Substitutions in a nanobody against L-fucose mutarotase

Target, L-fucose mutarotase from unclassified Acidobacteriota: MTRSVLTMDLKDDPAVIAAYRDHHKRVWPEVLQSLRRAGIRQMEIYLLERRLVMVVETDGIDFRHAFAAHVSSHPRVAEWESLMKSMQAPPPGGSDGGWWTEMQPIFQLEVVDEPITETAPRR

Starting nanobody, numbered sequentially along the chain: EVQLVESGGGVVQPGGSLRLSCAASGFISEYDGFHWVRQAPGKGPEWVSSIIWYNGSTLYADSVKGRFTISRDNSKNTLYLQMNSLRPEDTALYYCARTKVTLTKSGFDYGIFDYSSQGTLVTVSS

The two are predicted to dock like this:
Amino acid sequence: MTRSVLTMDLKDDPAVIAAYRDHHKRVWPEVLQSLRRAGIRQMEIYLLERRLVMVVETDGIDFRHAFAAHVSSHPRVAEWESLMKSMQAPPPGGSDGGWWTEMQPIFQLEVVDEPITETAPRR
Amino acid sequence: EVQLVESGGGVVQPGGSLRLSCAASGFISEYDGFHWVRQAPGKGPEWVSSIIWYNGSTLYADSVKGRFTISRDNSKNTLYLQMNSLRPEDTALYYCARTKVTLTKSGFDYGIFDYSSQGTLVTVSS
Repeated sequence: MTRSVLTMDLKDDPAVIAAYRDHHKRVWPEVLQSLRRAGIRQMEIYLLERRLVMVVETDGIDFRHAFAAHVSSHPRVAEWESLMKSMQAPPPGGSDGGWWTEMQPIFQLEVVDEPITETAPRR
Repeated sequence: EVQLVESGGGVVQPGGSLRLSCAASGFISEYDGFHWVRQAPGKGPEWVSSIIWYNGSTLYADSVKGRFTISRDNSKNTLYLQMNSLRPEDTALYYCARTKVTLTKSGFDYGIFDYSSQGTLVTVSS
């Protein structure tokens, strides 16, 4: 499993933010089916004010390649992405008109299932 | 930059077959998707089938599954739609369309920006 964390902003307009939330209550079936076929195993989107964070897991492939295949798989998926793009704005460090900006990991606590030994697992 | 020209429409009896072609000119990128879309008289556009260019992965609308087959010939940059067991409700103007997908440093760009300009008419009637 390969995990990616990405960020994006919404346009700073309460109506846009509300609409974005509403669209994600019933994501179009074609979009959901295409995400699964592209090898995206998990996808979560979090919102704080206008800031979005996406956490995604793929089956050992780069998320950008999986998503490219997803977008090209069906015109309704491309339509959905254009709709999402109409509500989005670049985050700090993002490009105007760009896709989600990948965040770099700076810390990860590893939890290991091993017997207690003289050496402790790293944390 | 990519132009799409479709052909192969005509009049056919119910249960008959037709094969549509869509010739693409210009550069085709690895993740480009190609689509057949139809518009029946007095109705809005309806998606029929799609194929991802490089790997041939396909999708079909439920209304055409088992009857229609989308395919491509990379050597001729040509998209096909084999339509079998045609029904009167398949009567429509058929267009091909392209979703361009380009990977960039910050993500990718995409959109449906090429439609064939004329469409090719398929009429299924007895």

Every structure and binding outcome here came from computed models of the complex, and none was measured.

1. The first variant combined T104D and D114M. In the starting binder, the T104 backbone hydrogen-bonded to target R64, while D114 had no consistent partner. The pair was predicted to outperform the starting design and became the incumbent, the design on which further substitutions were made. D104 made no lasting contact, and M114 only grazed target A78, but their loop rearranged its contacts. The backbones of binder G107 and Y110 bonded to target R64 and K85 respectively, and binder I112 replaced Y110 against target V71. Binder F108 left target F67 and W99. This rearrangement may explain the gain, though neither substitution can be credited alone.

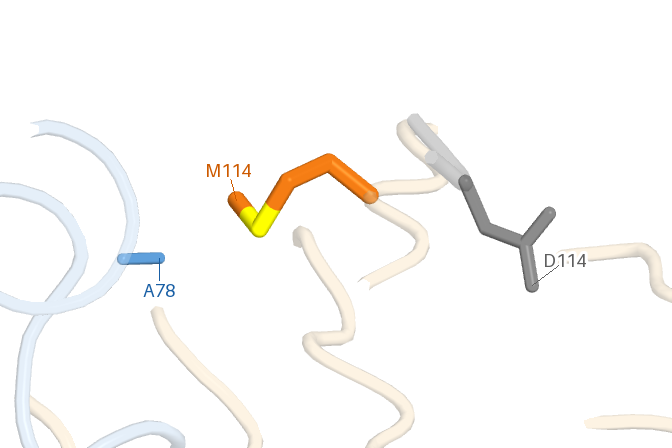
D114M near target A78, with the old binder overlaid on the new pose, the old side chain gray, the new one orange and the target's residues blue. Only one of the repeated predictions is pictured each time, with dashes for its possible hydrogen bonds; the description keeps to bonds found in a majority of the models.

2. Next came G33Y with Y110L. Binder G33 lightly touched target S72, while Y110 lay against target F67 and W99 and hydrogen-bonded to E81 and, through its backbone, K85. Were the binder to take on both, the predicted result would be a large loss of binding, so the incumbent stayed. No reliable pose emerged. Either crowding at position 33 or removal of the aromatic ring at 110 could have been responsible.

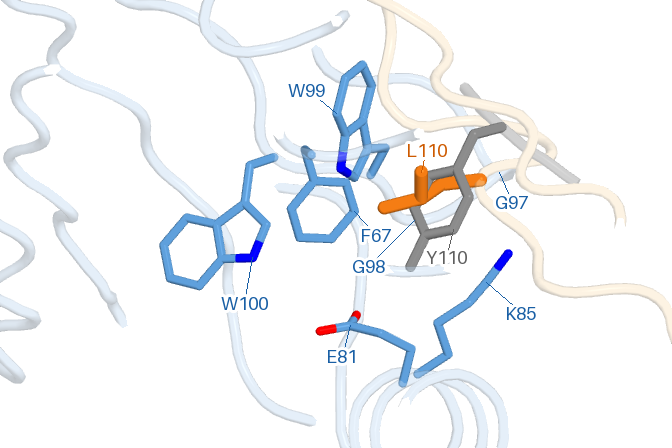
Y110L overlaid on the earlier pose, among target residues including F67, E81, K85 and W99.

3. G33H alone replaced the binder glycine that skimmed target S72. Versus the incumbent, this variant was predicted to be a much weaker binder, and it was dropped. It could not be placed on the target with confidence, showing that a change at 33 was enough to upset the model. Probably there was little room for a ring beside the target helix, or the binder needed a backbone conformation that glycine adopts more easily.

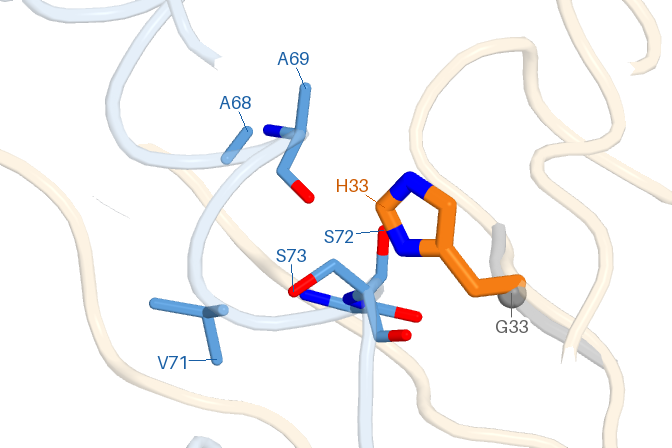
G33H overlaid on the earlier pose, beside target A68, A69, V71, S72 and S73.

4. Y110F removed the hydroxyl from the binder tyrosine that contacted target F67, W99, E81 and K85. With this substitution, binding was predicted to be better, and it was carried forward. F110 kept the packing against target F67 and W99 and the backbone bond to K85, added A68, and gave up the hydrogen bond to E81. This patch appeared to value the ring more than the hydroxyl. A polar group must shed water to enter an interface, and its hydrogen bond does not always repay that cost.

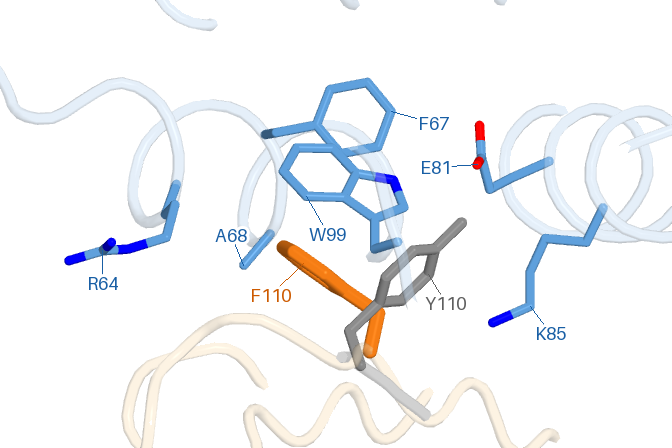
Y110F with target R64, F67, A68, E81, K85 and W99.

5. I52F put an aromatic ring where binder I52 rested on target A69 and S73. The variant underperformed the incumbent in the predictions, and I52 was retained. F52 still reached target A69 but exchanged S73 for S72. The compact, branched isoleucine probably fitted these small helix residues better than a broad ring did.

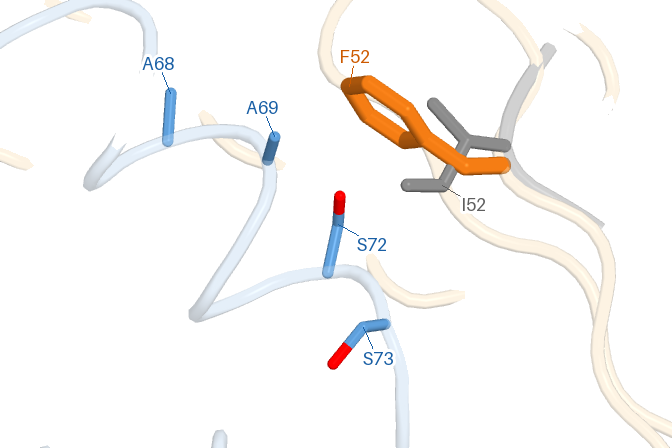
I52F beside target A68, A69, S72 and S73.

6. S50Q lengthened a binder side chain that hydrogen-bonded to the backbone of target S73. Adopting it would be expected to cost a great deal of binding, so it was set aside. The modelling gave no dependable complex. Glutamine can also form hydrogen bonds, but its polar group sits farther out and may have overshot a partner that serine just reached.

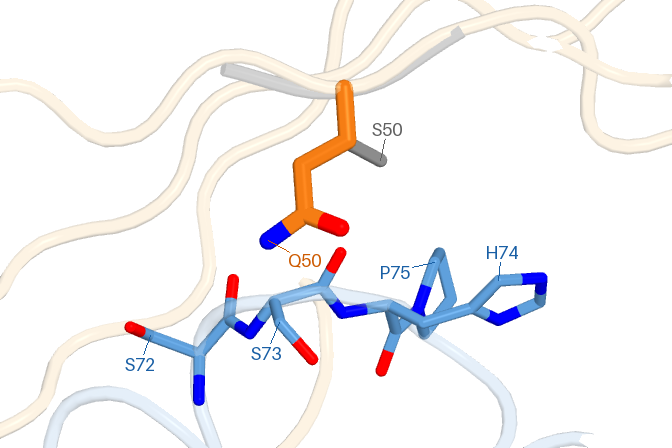
S50Q overlaid on the earlier pose, with target S72, S73, H74 and P75.

7. H35S was paired with G107W. Binder H35 sat against target H74 and P75, and G107 had only marginal contact with target R64. Relative to the incumbent, this was computed to be by far the weaker binder, and neither substitution was kept. With no trustworthy pose, the cause remained open. Serine may have left a gap at 35, or tryptophan may have distorted the loop at 107.

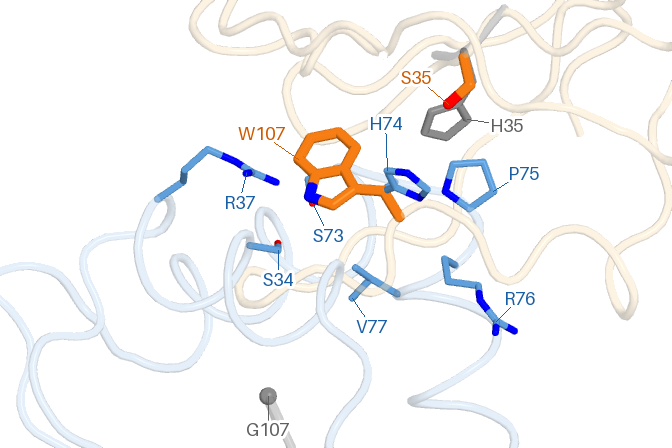
G107W and H35S overlaid on the earlier pose, with target residues including R37, S73, H74 and P75.

8. H35Y exchanged the binder histidine on target H74 and P75 for a larger aromatic residue. If it were made, binding would be expected to be poorer, and the incumbent stood. Y35 held target P75 but lost H74, and a new contact between binder Y54 and target A69 did not compensate. Histidine's smaller ring probably suited the end of this target helix better.

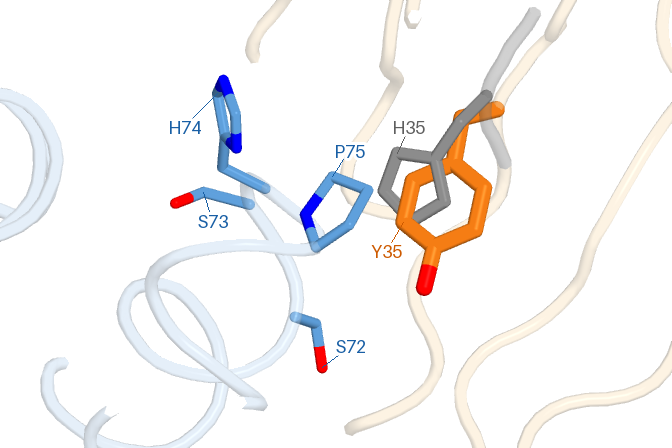
H35Y beside target S72, S73, H74 and P75.

9. S50R placed a long, positively charged side chain where binder S50 bonded to the target S73 backbone. The variant was predicted to underperform the incumbent by a wide margin and was discarded. Its position on the target was uncertain. Since neutral glutamine had fared similarly, excess length was a simpler explanation than charge.

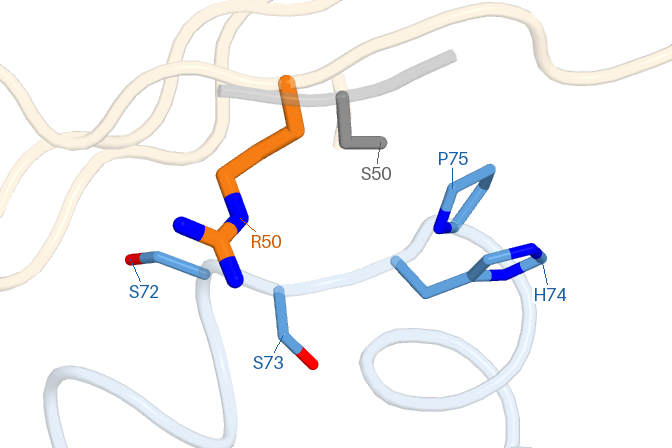
S50R with target S72, S73, H74 and P75.

10. G33S and L59I were made together. Binder G33 brushed target S72, and L59 leaned on target R37. Were both adopted, the modelled result would be a severe loss of binding, so the incumbent remained. No convincing pose was found. Given G33H, even serine may have been too much at 33, but isoleucine branches closer to the backbone than leucine and could also have spoiled the fit at 59.

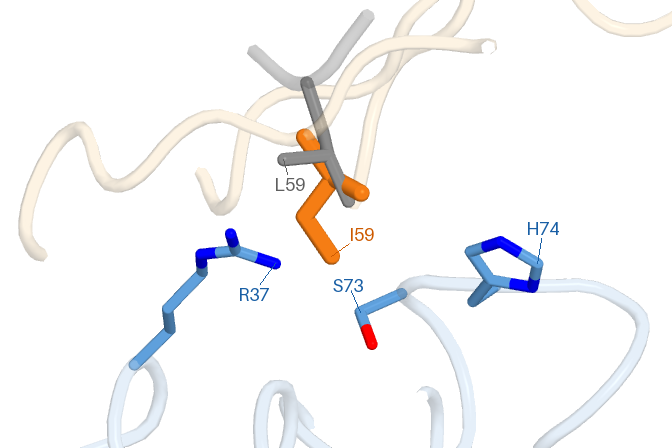
L59I near target R37, S73 and H74.

11. G107Q added a side chain to the binder glycine at the edge of target R64. Versus the incumbent, it was predicted to be about an equally good binder, and it was not carried forward. Q107 grazed target S95, while the bond between the backbones of binder F108 and target W99 disappeared. The position apparently had room for a flexible polar residue but gained nothing overall from it.

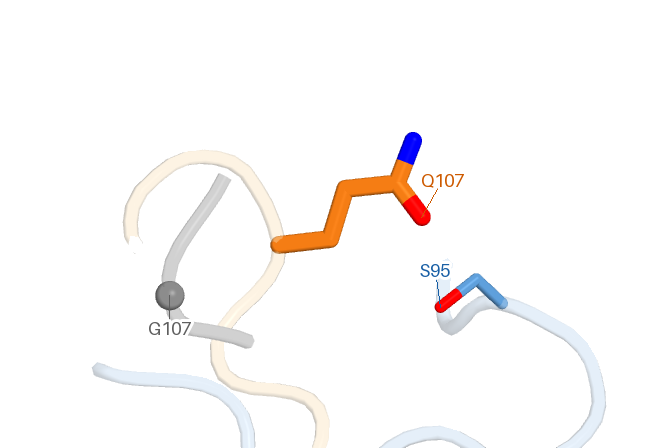
G107Q near target S95, with the old binder overlaid on the new pose.

12. H35F with G107S changed the binder histidine against target H74 and P75 and the glycine near target R64. With both in place, binding was expected to be far poorer, and the variant was rejected. F35 nevertheless touched target S72, S73, H74 and P75, and S107 lightly met target S95 and W100. Binder D109 gained target G98, while binder V101 lost target V71. These contacts did not readily explain so large a drop. Histidine's polarity may have mattered, but the two substitutions were not separated.

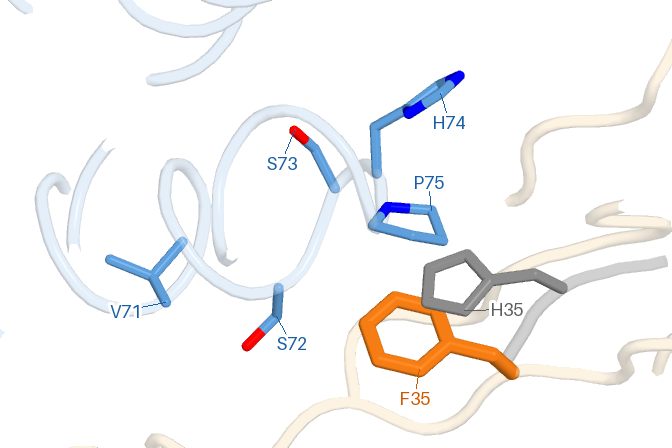
H35F with target V71, S72, S73, H74 and P75.

13. T99L made the binder threonine resting on target S72 larger and wholly nonpolar. As modelled, the variant underperformed the incumbent, so threonine stayed. L99 still met target S72, but the binder shifted. Binder G33 and H35 gained hydrogen bonds with target S72, as did binder Y54 with the target A38 backbone. Meanwhile, binder H35 lost target P75, binder F110 lost target A68, and binder F108 lost its backbone bond with target W99. The extra bulk probably pushed the nanobody into a less favorable position.

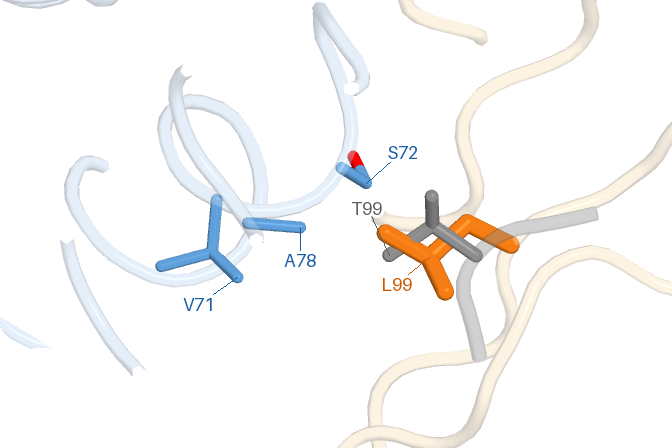
T99L beside target V71, S72 and A78.

14. W53T and F113E replaced two binder aromatics, neither in regular contact with the target. Taking on both was predicted to improve binding, and this variant became the incumbent. Neither new residue engaged the target consistently, and binder I52 and M114 lost their respective contacts with target A69 and P75. The contacts did not explain the gain. An indirect effect on loop shape was possible, from either substitution or both.

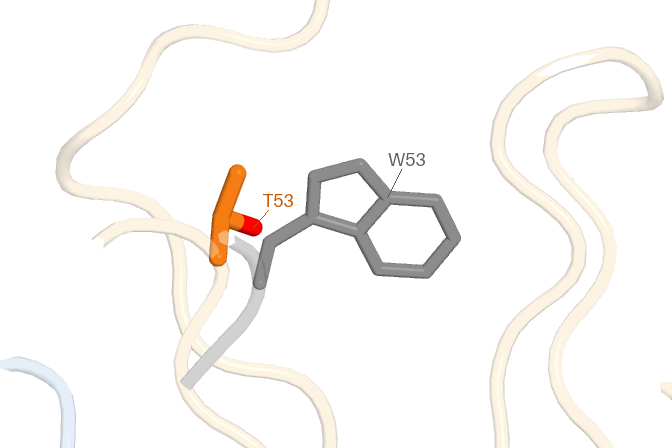
W53T, with no target residue close enough to be drawn.

15. T99D introduced a negative charge where binder T99 lay against target S72. Compared with the incumbent, the variant was predicted to bind much more weakly and was not kept. It had no reliable pose. Burying a carboxylate without a compensating partner is costly, which may have been the problem. Together with T99L, this suggested a preference for a small, uncharged residue.

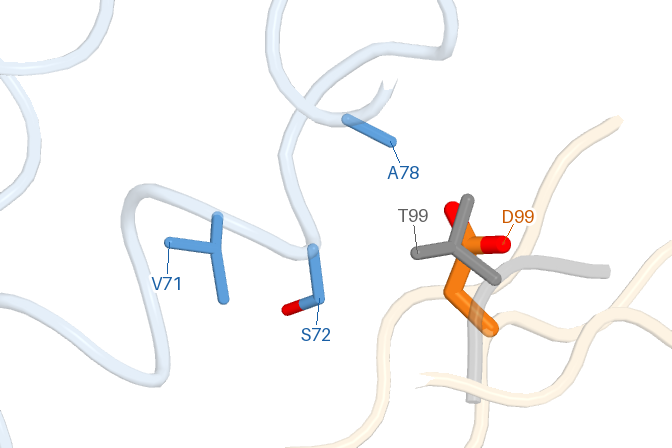
T99D with target V71, S72 and A78.

16. K105P put proline in place of a binder loop lysine that had no stable target contact. With this substitution, the computed binding was better, and the variant became the incumbent. The P105 backbone accepted a hydrogen bond from target R64. Binder L103 gained packing against target W99, binder G107 paired its backbone with that same tryptophan's backbone, and binder Y54 reached target H65. Proline restricts backbone rotation and may have held the loop in a shape suited to this surface. Removing a positive charge near target R64 may also have helped.

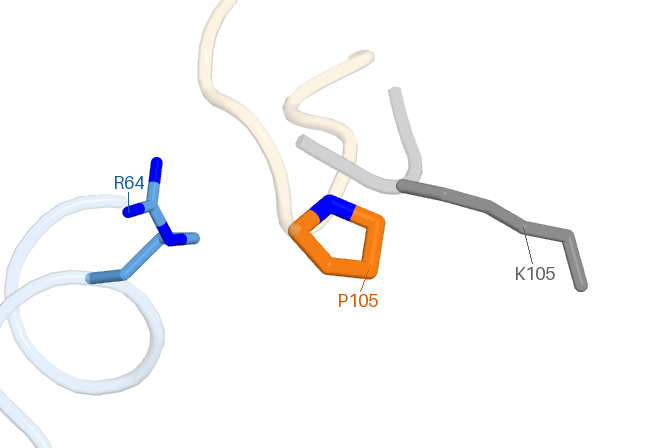
K105P beside target R64.

The best design overall carried W53T, T104D, K105P, Y110F, F113E and D114M. It was predicted to bind far better than the start, and its interface was modelled with confidence.

Final sequence: EVQLVESGGGVVQPGGSLRLSCAASGFISEYDGFHWVRQAPGKGPEWVSSIITYNGSTLYADSVKGRFTISRDNSKNTLYLQMNSLRPEDTALYYCARTKVTLDPSGFDFGIEMYSSQGTLVTVSS

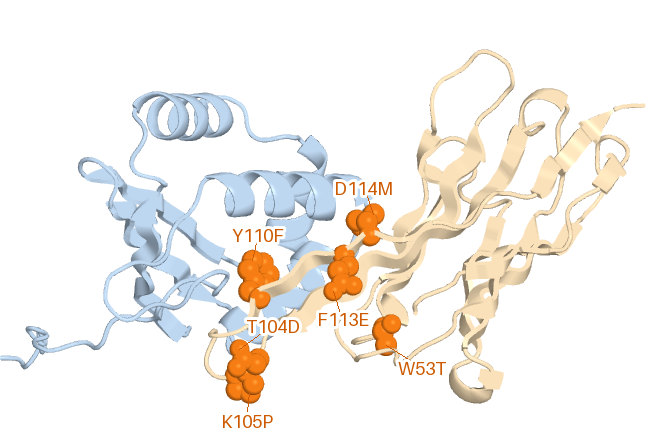
The whole final complex, with the target pale blue, the binder pale orange and the side chains that differ from the start as orange spheres.

The predictions favored a close fit around target S72 to P75. On the binder, that meant glycine at 33, histidine at 35, a short hydrogen-bonding serine at 50, isoleucine at 52 and a small, neutral threonine at 99. Binder Y31, W47 and L59 also contributed contacts, though none was varied alone.

In the binder's long loop, they favored phenylalanine at 110 against target F67 and W99, and proline at 105. Nonpolar binder residues V101, L103, I112 and M114 supplied further packing, while the loop backbone bonded to target R64, K85, S95, G97 and W99. The paired substitutions at binder 104 and 114, and at 53 and 113, were supported only as pairs.

The models argued against added bulk at binder 33, 50, 52 and 99, a negative charge at 99, and replacing H35. Around target S72 to P75, keeping the existing fit was favored over reaching for extra contacts.